# Minibinder against a GNAT-family acetyltransferase

The target is a GNAT-family acetyltransferase from Eubacteriales; the sequence shown may be one domain of it. Enzymes of this family transfer an acetyl group from acetyl-CoA to a substrate. The binder is a small helical protein of 72 residues.

Target sequence: MLNHKGTQVIMTKRLLLREIRESDYKDIYAYARKTEVAKYVSWNAHKSLNDSKEVCKMWVKQYETGDKYHWAIIFGGKMIGSIEVVKLIGETAYLGWTLDSAYWNHGIMTEAAIAVRDFLFNEIGVNALYACYITENIGSGRVMQKIGMNPCTAEAYYIPLGIENLKTEWDGLPFAFYTLKNLK

Starting binder sequence: MSEEEEEERARRNLEKAIDFAVDSQEDYEEALRIAETSADAAEDLRDFLSRRGYHALLPVLKALRDWRRARR

Structure prediction before any mutation:
């Protein structure tokens, strides 16, 4: 049984992880407009400040239930990305994240993901994590490995979702799937 | 497996994928309506879900493709 606390503030060596605020929309637009940031995700790059503003409103509203886990990643006072639990199924959490390309390859997402992993395992009682990525996105795969996740099959990834035989490739792009069990 | 059984499985996958992607019943119902009625459902679903800030669209798009193939 999960001990829901919502998106609690987490401080790391370099980062503040906090709830997204409506006022973050300009920072979000600065990275979400970049085609290289959107290249490996299924959502569309933001085309205007208004796109980012409307998305922020949706995210802020989602916090009202107390069981949503979606952190702004703040570095030097600026929102440079986000990390979220896309869905909780029982005690299993599916992770997703995005980072401004200007901050790639500095260990930032790994630092954020470790903190979120530990929070979910130790404070919320999450029992397992899943994530997936397009294999050309080597950076996301490295993050998953560095936070201790191990490869798994697509079938294993989809079982908690109740999805069967979903084997259609997306535009010929291969995916890799990763999992991590809470061993405590 | 019969064609009817394959379509039913593909439909269940689509429903579960949409449920995975969205955070509200309202968005679930709209996404499903788009999947059922839009001439360009894949593009319209991607646009709808993106504009609502959802990031786990891929299972939805894969499940939609499977369902449409099973209906042919």
């Amino acid at each position: 049984m999960l001990n829901h606390k919502g998106t609690q503030v987490i401080m790391t060596k370099r980062l503040l992880l906090r709830e997204i605020r409506e006022s973050d929309y300009k920072d979000i637009y600065a990275y979400a407009r970049k085609t290289e940031v959107a290249k490996y995700v299924s959502w569309n790059a933001h085309k205007s400040l208004n796109d980012s503003k409307e998305v922020c409103k949706m995210w802020v509203k989602q916090y009202e239930t107390g069981d949503k886990y979606h952190w702004a990643i703040i570095f030097g006072g600026k929102m440079i990305g986000s990390i979220e639990v896309v869905k909780l199924i029982g005690e299993t959490a599916y992770l997703g994240w995005t980072l401004d390309s200007a901050y790639w390859n500095h260990g930032i997402m790994t630092e954020a993901a470790i903190a979120v992993r530990d929070f979910l395992f130790n404070e919320i009682g999450v029992n397992a994590l899943y994530a997936c990525y397009i294999t050309e996105n080597i950076g996301s795969g490295r993050v998953m490995q560095k936070i201790g996740m191990n490869p798994c099959t697509a079938e294993a990834y989809y079982i908690p979702l109740g999805i069967e035989n979903l084997k259609t490739e997306w535009d010929g792009l291969p995916f890799a799937f990763y999992t991590l069990k809470n061993l405590k | 497996m019969s064609e009817e059984e394959e379509e039913e499985r593909a439909r269940r996958n689509l429903e579960k994928a949409i449920d995975f992607a969205v955070d509200s019943q309202e968005d679930y119902e709209e996404a499903l309506r788009i999947a059922e009625t839009s001439a360009d459902a894949a593009e319209d679903l991607r646009d709808f879900l993106s504009r609502r800030g959802y990031h786990a669209l891929l299972p939805v798009l894969k499940a939609l493709r499977d369902w449409r193939r099973a209906r042919r």

Both the structures and the outcomes on this page are computed, not measured, so every statement about binding is a prediction.

## The site on the target

The site mixes greasy and charged surface. Target strands supply Glu84, Val86, Lys87, Tyr94, Ile134 and Phe175. Helices add Trp59, Met58, Tyr158 and Leu161, and loops add Trp43, Asn44 and the stretch from Gly162 to Asp171. The binder covers it with helix 1, helix 3, helix 4 and the loops between them. Each trial below is compared with the reference, meaning the best design so far.

## Helix 1 core and the helix 4 tail

Trial 1 makes the change F20D. In the reference, binder Phe20 on helix 1 lies against target Val86, Lys87, Tyr94 and Leu161. F20D on the binder: predicted binding is far down versus the reference, which stays. The model no longer settles on a clear pose. The likely reason is that a small, charged aspartate cannot replace an aromatic ring on a largely hydrophobic patch.

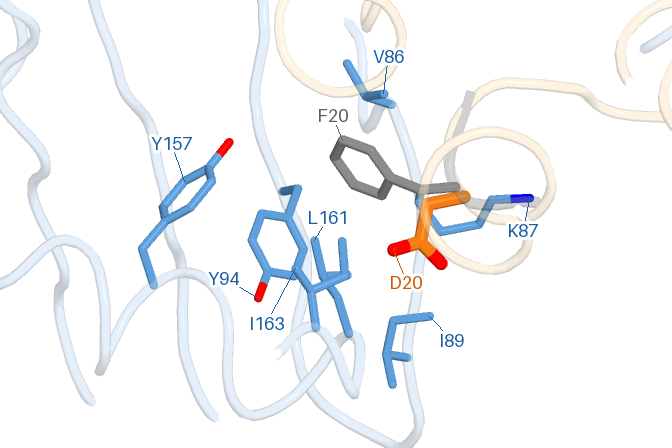
Binder F20D, with the old side chain in gray, the new one in orange and target residues including Val86, Lys87, Tyr94 and Leu161 in blue, laid onto the earlier pose. In every panel, a dashed line is a polar contact in that particular model; some don't hold up in repeat predictions, and the text doesn't count them.

Trial 2 combines N13L + K62R + D66E. Binder Asn13 touches Ile163 and its side chain hydrogen-bonds to the backbone of Glu164; Lys62 lies on Leu166 and Trp170; Asp66 hydrogen-bonds to Thr168. Regarding the target, this variant is a worse predicted binder than the reference, which is kept. Leu13 still touches Ile163 but loses the hydrogen bond, which a leucine side chain cannot make. Arg62 and Glu66 both reach the backbone of Thr168, while Arg62 gives up the packing. The changes are not separated here.

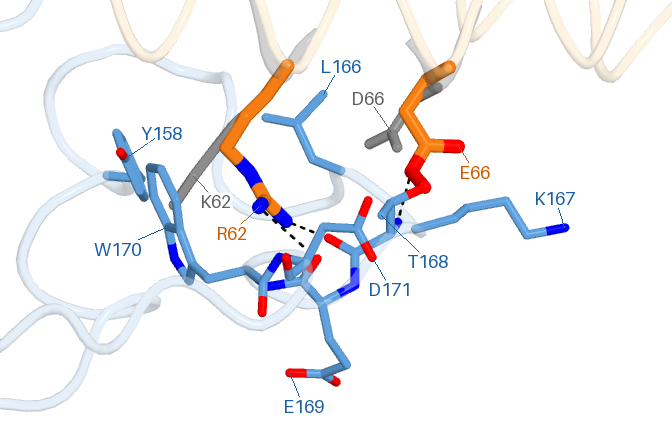
Binder K62R and D66E beside target Leu166, Thr168, Glu169 and Trp170.

## Helix 3 and the loop at Asn44

Trial 3 makes the change R46K. Binder Arg46, on helix 3, rests on target Asn44. Predicted affinity after R46K stands about level with that of the reference, so the change is not carried forward. Lys46 keeps the Asn44 contact, and small gains and losses elsewhere show no clear trend. Both side chains are long and positively charged, which probably explains the similarity.

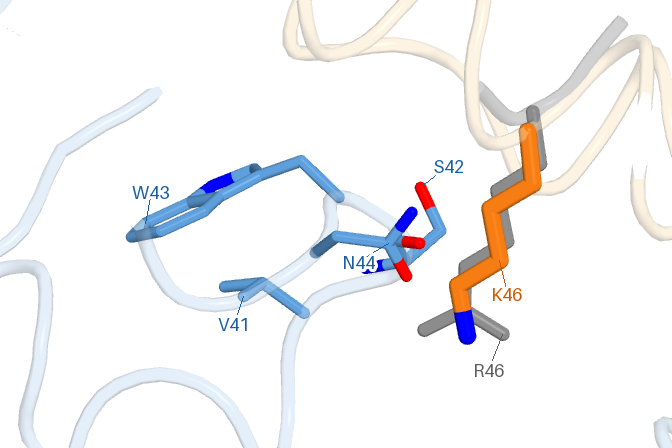
Binder R46K near target Ser42, Trp43 and Asn44.

Trial 4 combines R9I + N13A + L57F. Binder Arg9 forms a salt bridge with Glu164, Asn13 holds Ile163 and the Glu164 backbone, and Leu57, at the start of helix 4, packs on Ser42 and bonds to it through its own backbone. The predicted effect on binding is strongly unfavorable, and the reference stands. No clear pose remains from which to read new contacts. Alanine at 13 cannot make the side-chain hydrogen bond, which may contribute, but the trial cannot assign the loss to one change.

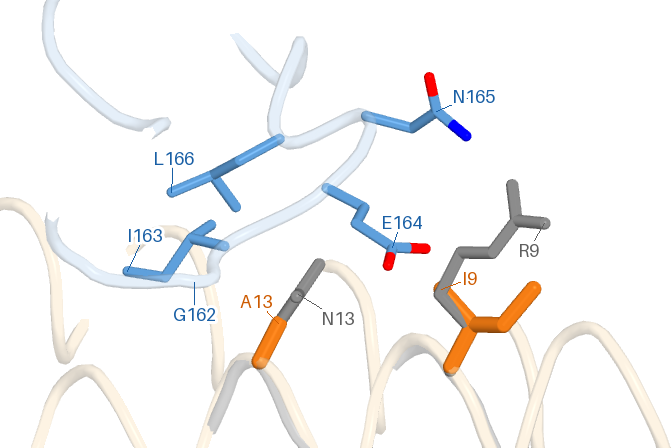
Binder R9I and N13A, laid onto the earlier pose, near target Gly162, Ile163 and Glu164.

Trial 5 combines F20Q + G53N + D66S. Phe20 fills the patch described in trial 1, Gly53 uses its backbone to hydrogen-bond to target Trp59, and Asp66 bonds to Thr168. The binder is likely far looser than the reference, according to the model, and nothing is carried forward. Again the pose is lost. Gln20 puts a polar side chain on the hydrophobic patch, a plausible cause, though the other two changes may share it.

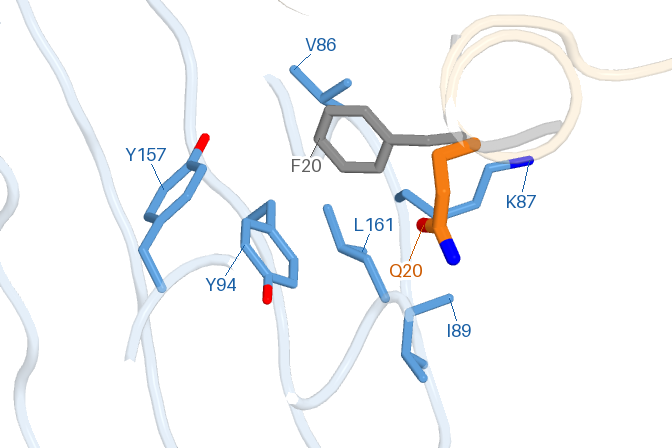
Binder F20Q, laid onto the earlier pose, near target Val86, Lys87, Tyr94 and Leu161.

## The Gly162 to Asn165 loop

Trial 6 combines R9L + K16N + P59I. Arg9 has its salt bridge with Glu164, Lys16 lies on Gly162, and Pro59, on helix 4, touches Tyr158. The resulting binder is predicted to be a tighter binder of the target than the reference, and all three changes carry forward as the new reference. Leu9 now rests on Glu164 and Asn165, Asn16 hydrogen-bonds to the Gly162 backbone and touches Ile163, and Ile59 covers both Tyr158 and Ile163. Added hydrophobic contact at 59 is one likely contributor; the shares are unknown.

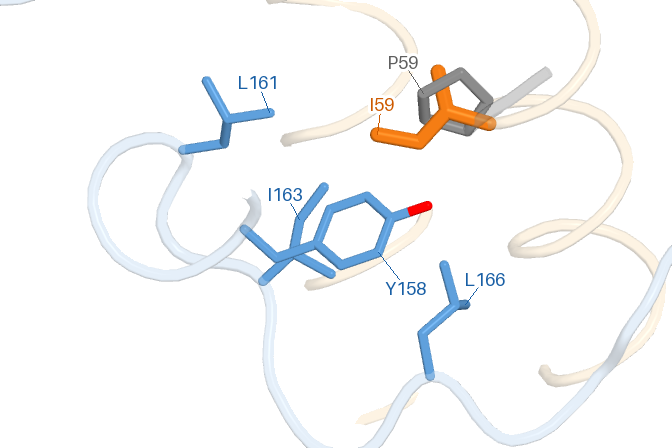
Binder P59I near target Tyr158, Leu161, Ile163 and Leu166.

## Helix 3 and its following loop

Trial 7 combines R51A + R52Y + R69K. Binder Arg51 only grazes target Val55, Arg52 packs on Met58, and Arg69 has no lasting contact. R51A + R52Y + R69K on the binder: predicted binding is far down versus the reference, which remains. The model finds no dependable pose. The old contacts are too modest to explain so large a drop, so the cause stays open.

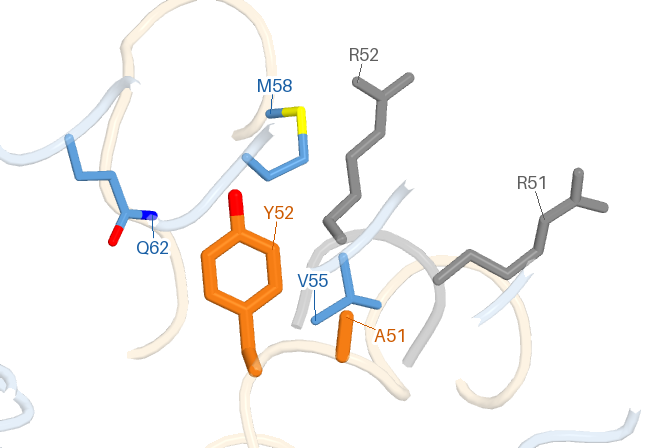
Binder R51A and R52Y, laid onto the earlier pose, near target Val55, Met58 and Gln62.

Trial 8 combines H55Q + D66A + R69E. Binder His55, in the loop before helix 4, packs on Trp43 and Trp59 and hydrogen-bonds to Glu84; Asp66 lies loosely near Asn165, Leu166 and Lys167; Arg69 touches nothing steadily. Regarding the target, this variant is a far worse predicted binder than the reference, which is retained. With no clear pose and three changes at once, the contacts do not show which one matters.

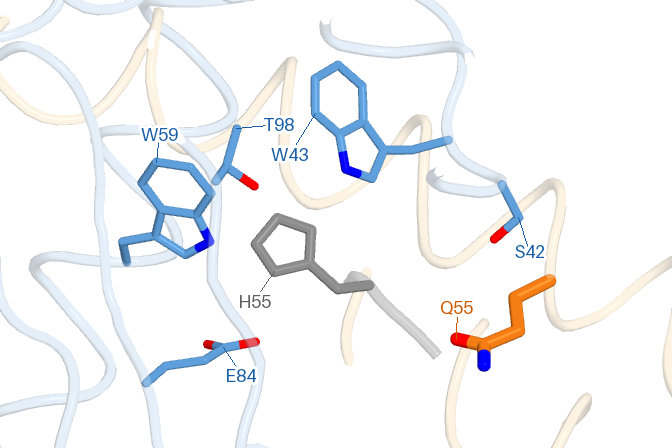
Binder H55Q, laid onto the earlier pose, near target Trp43, Trp59 and Glu84.

Trial 9 makes the change S50R. Binder Ser50 on helix 3 packs on Trp43, and its side chain hydrogen-bonds to the Asn44 backbone. Predicted affinity after S50R stands far below that of the reference, and serine stays. Arg50 keeps Trp43 and gains a salt bridge with Asp51, but the Asn44 bond is gone, as is one from Arg46 to the Ser42 backbone. A long, charged side chain probably fits poorly where a small one sat, and the new salt bridge does not make up for it.

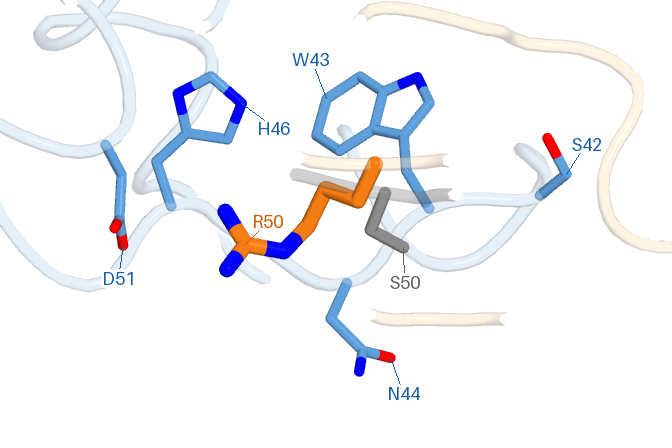
Binder S50R near target Trp43, Asn44 and Asp51.

## Helix 4 tail and the polar edge of helix 1

Trial 10 makes the change D66E. Asp66 sits loosely by target Asn165, Leu166 and Lys167. The predicted effect on binding is close to null, and the change is not kept. Glu66 packs on Leu166 and Lys167 and hydrogen-bonds to the Lys167 backbone, while Leu57 loses its backbone bond to Ser42 and Ile59 shifts from Ile163 to Tyr157. The negative charge is unchanged, and the local gain may be offset by those losses.

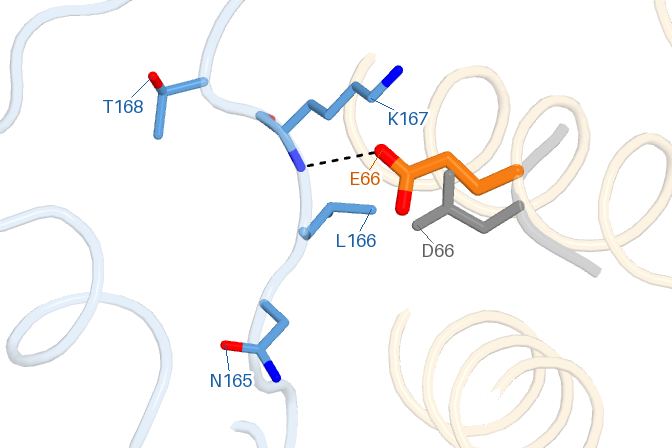
Binder D66E near target Asn165, Leu166, Lys167 and Thr168.

Trial 11 makes the change N13V. Asn13 still touches Ile163 and bonds to the Glu164 backbone. The binder is likely far looser than the reference, by prediction, so asparagine stays. The pose is no longer defined. Here the position is tested alone: valine can offer hydrophobic contact but no side-chain hydrogen bond, which is the likely reason for the drop.

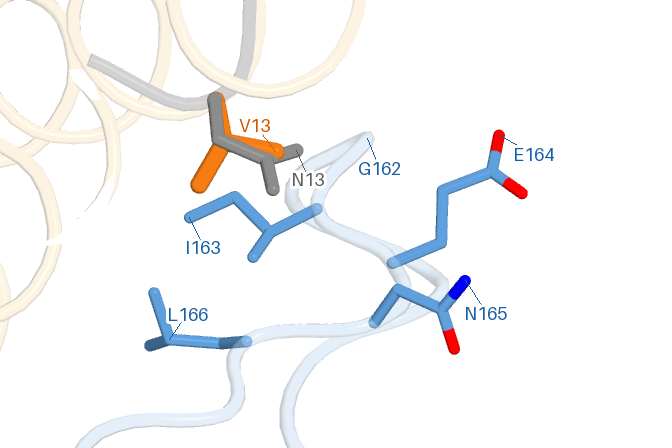
Binder N13V, laid onto the earlier pose, near target Ile163, Glu164 and Asn165.

Trial 12 combines E6K + R51Q + K62R. Glu6 has no steady contact, Arg51 barely meets Val55, and Lys62 packs on Leu166, Thr168 and Trp170. The resulting binder is predicted to be a far looser binder of the target than the reference, which is unchanged. No reliable pose emerges. Lys62 has the most to lose, yet the trial does not isolate it, and the contacts alone do not settle the cause.

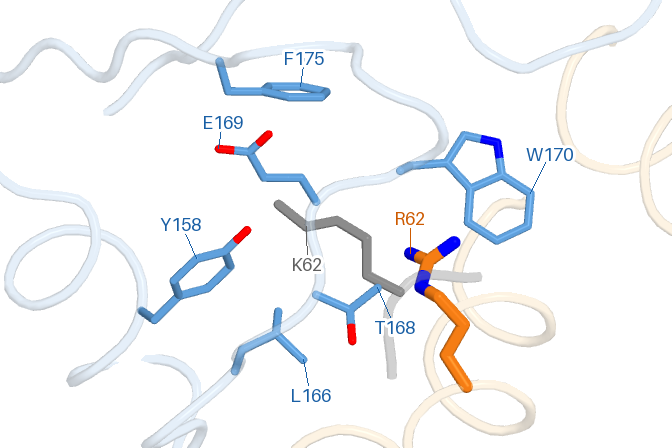
Binder K62R, laid onto the earlier pose, near target Leu166, Glu169 and Trp170.

## Helix 4 core and the Glu84 strand

Trial 13 combines L9F + D19Q + L58Q. Leu9 rests on Glu164 and Asn165, Asp19 bonds to Lys87 through its backbone, and Leu58 packs on Ser42, Ile134, Trp170 and Phe175. L9F + D19Q + L58Q on the binder: predicted binding is far down versus the reference, which holds. The pose is lost. Placing polar glutamine among Ile134, Trp170 and Phe175 is a likely contributor, though not a proven one.

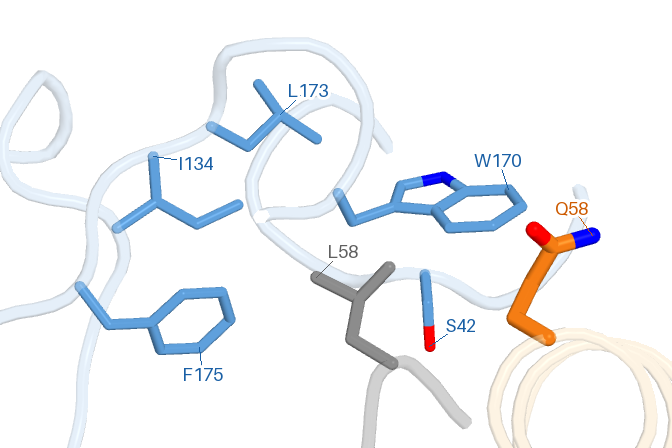
Binder L58Q, laid onto the earlier pose, near target Ile134, Trp170 and Phe175.

Trial 14 combines D19N + H55Q + A56N. Asp19 has its backbone bond to Lys87, His55 has Trp43, Trp59 and Glu84, and Ala56 only brushes Ser42 and Val86. Regarding the target, this variant is a better predicted binder than the reference, and all three changes carry forward. Asn19 and Gln55 keep the old contacts, while Asn56 hydrogen-bonds to Glu84 and packs on Val86. That new bond, impossible for an alanine side chain, may help. Gln55 is evidently tolerated here, so it alone is a doubtful explanation for trial 8.

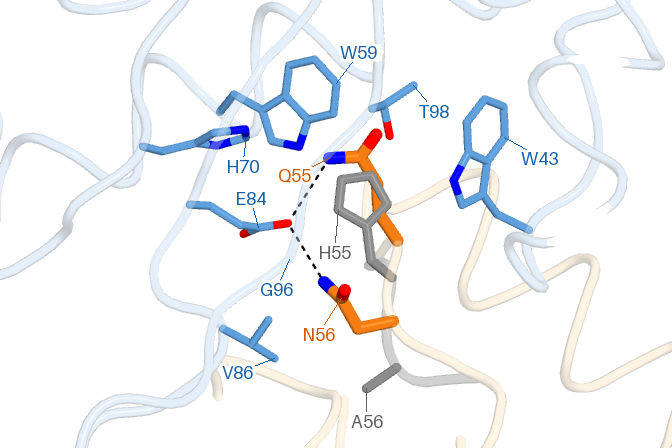
Binder H55Q and A56N near target Trp43, Trp59, Glu84 and Val86.

## Helix 1 against Glu164, helix 4 against Trp170

Trial 15 combines L9I + R12Y + N16L. Leu9 packs on Glu164, Arg12 forms a salt bridge with it, and Asn16 hydrogen-bonds to the Gly162 backbone. Predicted affinity after these changes stands far below that of the reference, which stays. No clear pose survives. Tyr12 lacks the positive charge and Leu16 the polar group behind those contacts, so either loss may matter.

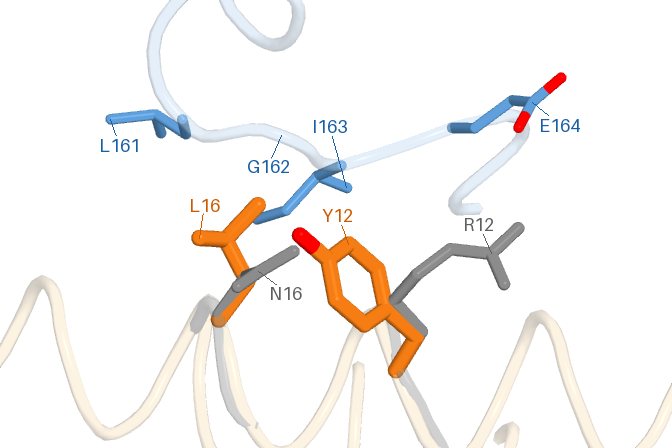
Binder R12Y and N16L, laid onto the earlier pose, near target Gly162, Ile163 and Glu164.

Trial 16 makes the change K62V. Lys62 packs on target Leu166, Lys167, Trp170 and Phe175 and forms a salt bridge with Glu169. The predicted effect on binding is favorable, and K62V joins the reference. Val62 keeps all of the packing without the salt bridge, and binder Arg65 now pairs with Glu169 instead of Asp171. A compact hydrophobic side chain probably suits the Leu166, Trp170 and Phe175 surface better than a charged one.

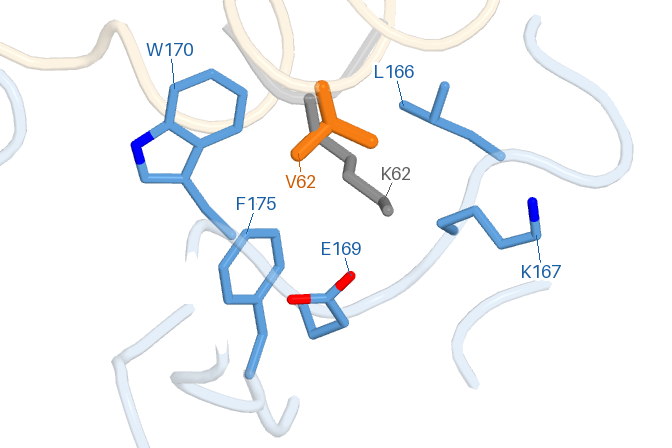
Binder K62V near target Leu166, Glu169, Trp170 and Phe175.

Trial 17 makes the change F20K. Phe20 still covers Val86, Lys87, Tyr94 and Leu161. The binder is likely looser than the reference, by prediction, so phenylalanine stays. Lys20 keeps most of these neighbors but loses Val86, and Asn56 loses its bond to Glu84. Lysine is long enough to reach the patch, but it lacks the ring and brings a positive charge close to Lys87, a likely penalty.

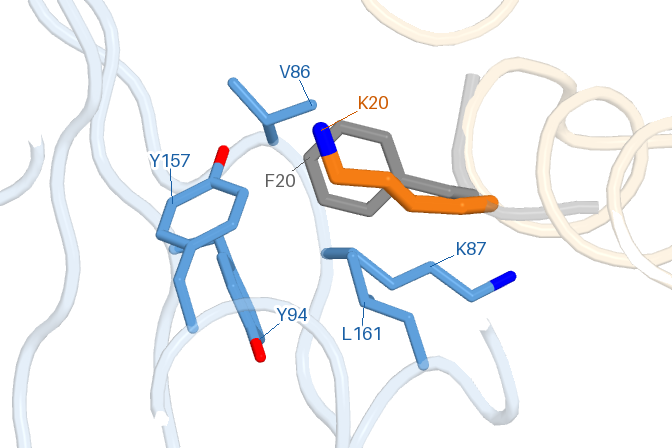
Binder F20K near target Val86, Lys87, Tyr94 and Leu161.

## The final design

The best design is the reference after trial 16, carrying R9L + K16N + D19N + H55Q + A56N + P59I + K62V. It is predicted to bind far better than the starting design, with a clearly defined modelled interface.

Final binder sequence: MSEEEEEELARRNLENAINFAVDSQEDYEEALRIAETSADAAEDLRDFLSRRGYQNLLIVLVALRDWRRARR

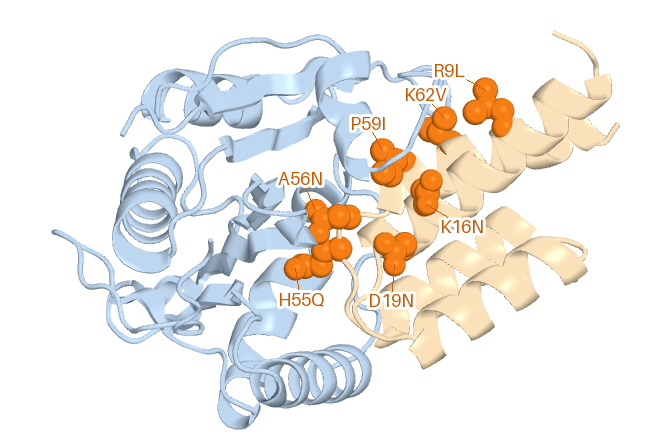
The whole final complex, with the target in pale blue, the binder in pale orange and the side chains that differ from the start as orange spheres.

## What this target wants from a binder

The predictions favor an aromatic anchor at binder position 20, against Val86, Lys87, Tyr94 and Leu161. Aspartate and lysine each lower predicted binding there on their own, and glutamine does so in company.

At position 13 they favor asparagine, whose side chain reaches the Glu164 backbone. Valine alone is far worse, and the combinations containing leucine or alanine also fall. Asn16 makes a similar bond to Gly162 and arrives in a favorable combination, so its own share is uncertain.

On helix 4, they favor a compact hydrophobic residue at 62, facing Leu166, Trp170 and Phe175. Leu58 and Ile59 appear to extend that greasy contact, though neither is tested alone. Near Trp43 and Asn44, position 50 favors small, polar serine over arginine. Beside Glu84, Gln55 and Asn56 supply hydrogen bonds, again with shared credit.

Positions 46 and 66 look forgiving when charge is kept: lysine matches arginine at 46, and glutamate matches aspartate at 66. The main things to avoid are charge on the Phe20 patch, loss of the Asn13 hydrogen bond and bulk at Ser50. A new salt bridge is not enough by itself: S50R gains one and falls, while K62V gives one up and improves.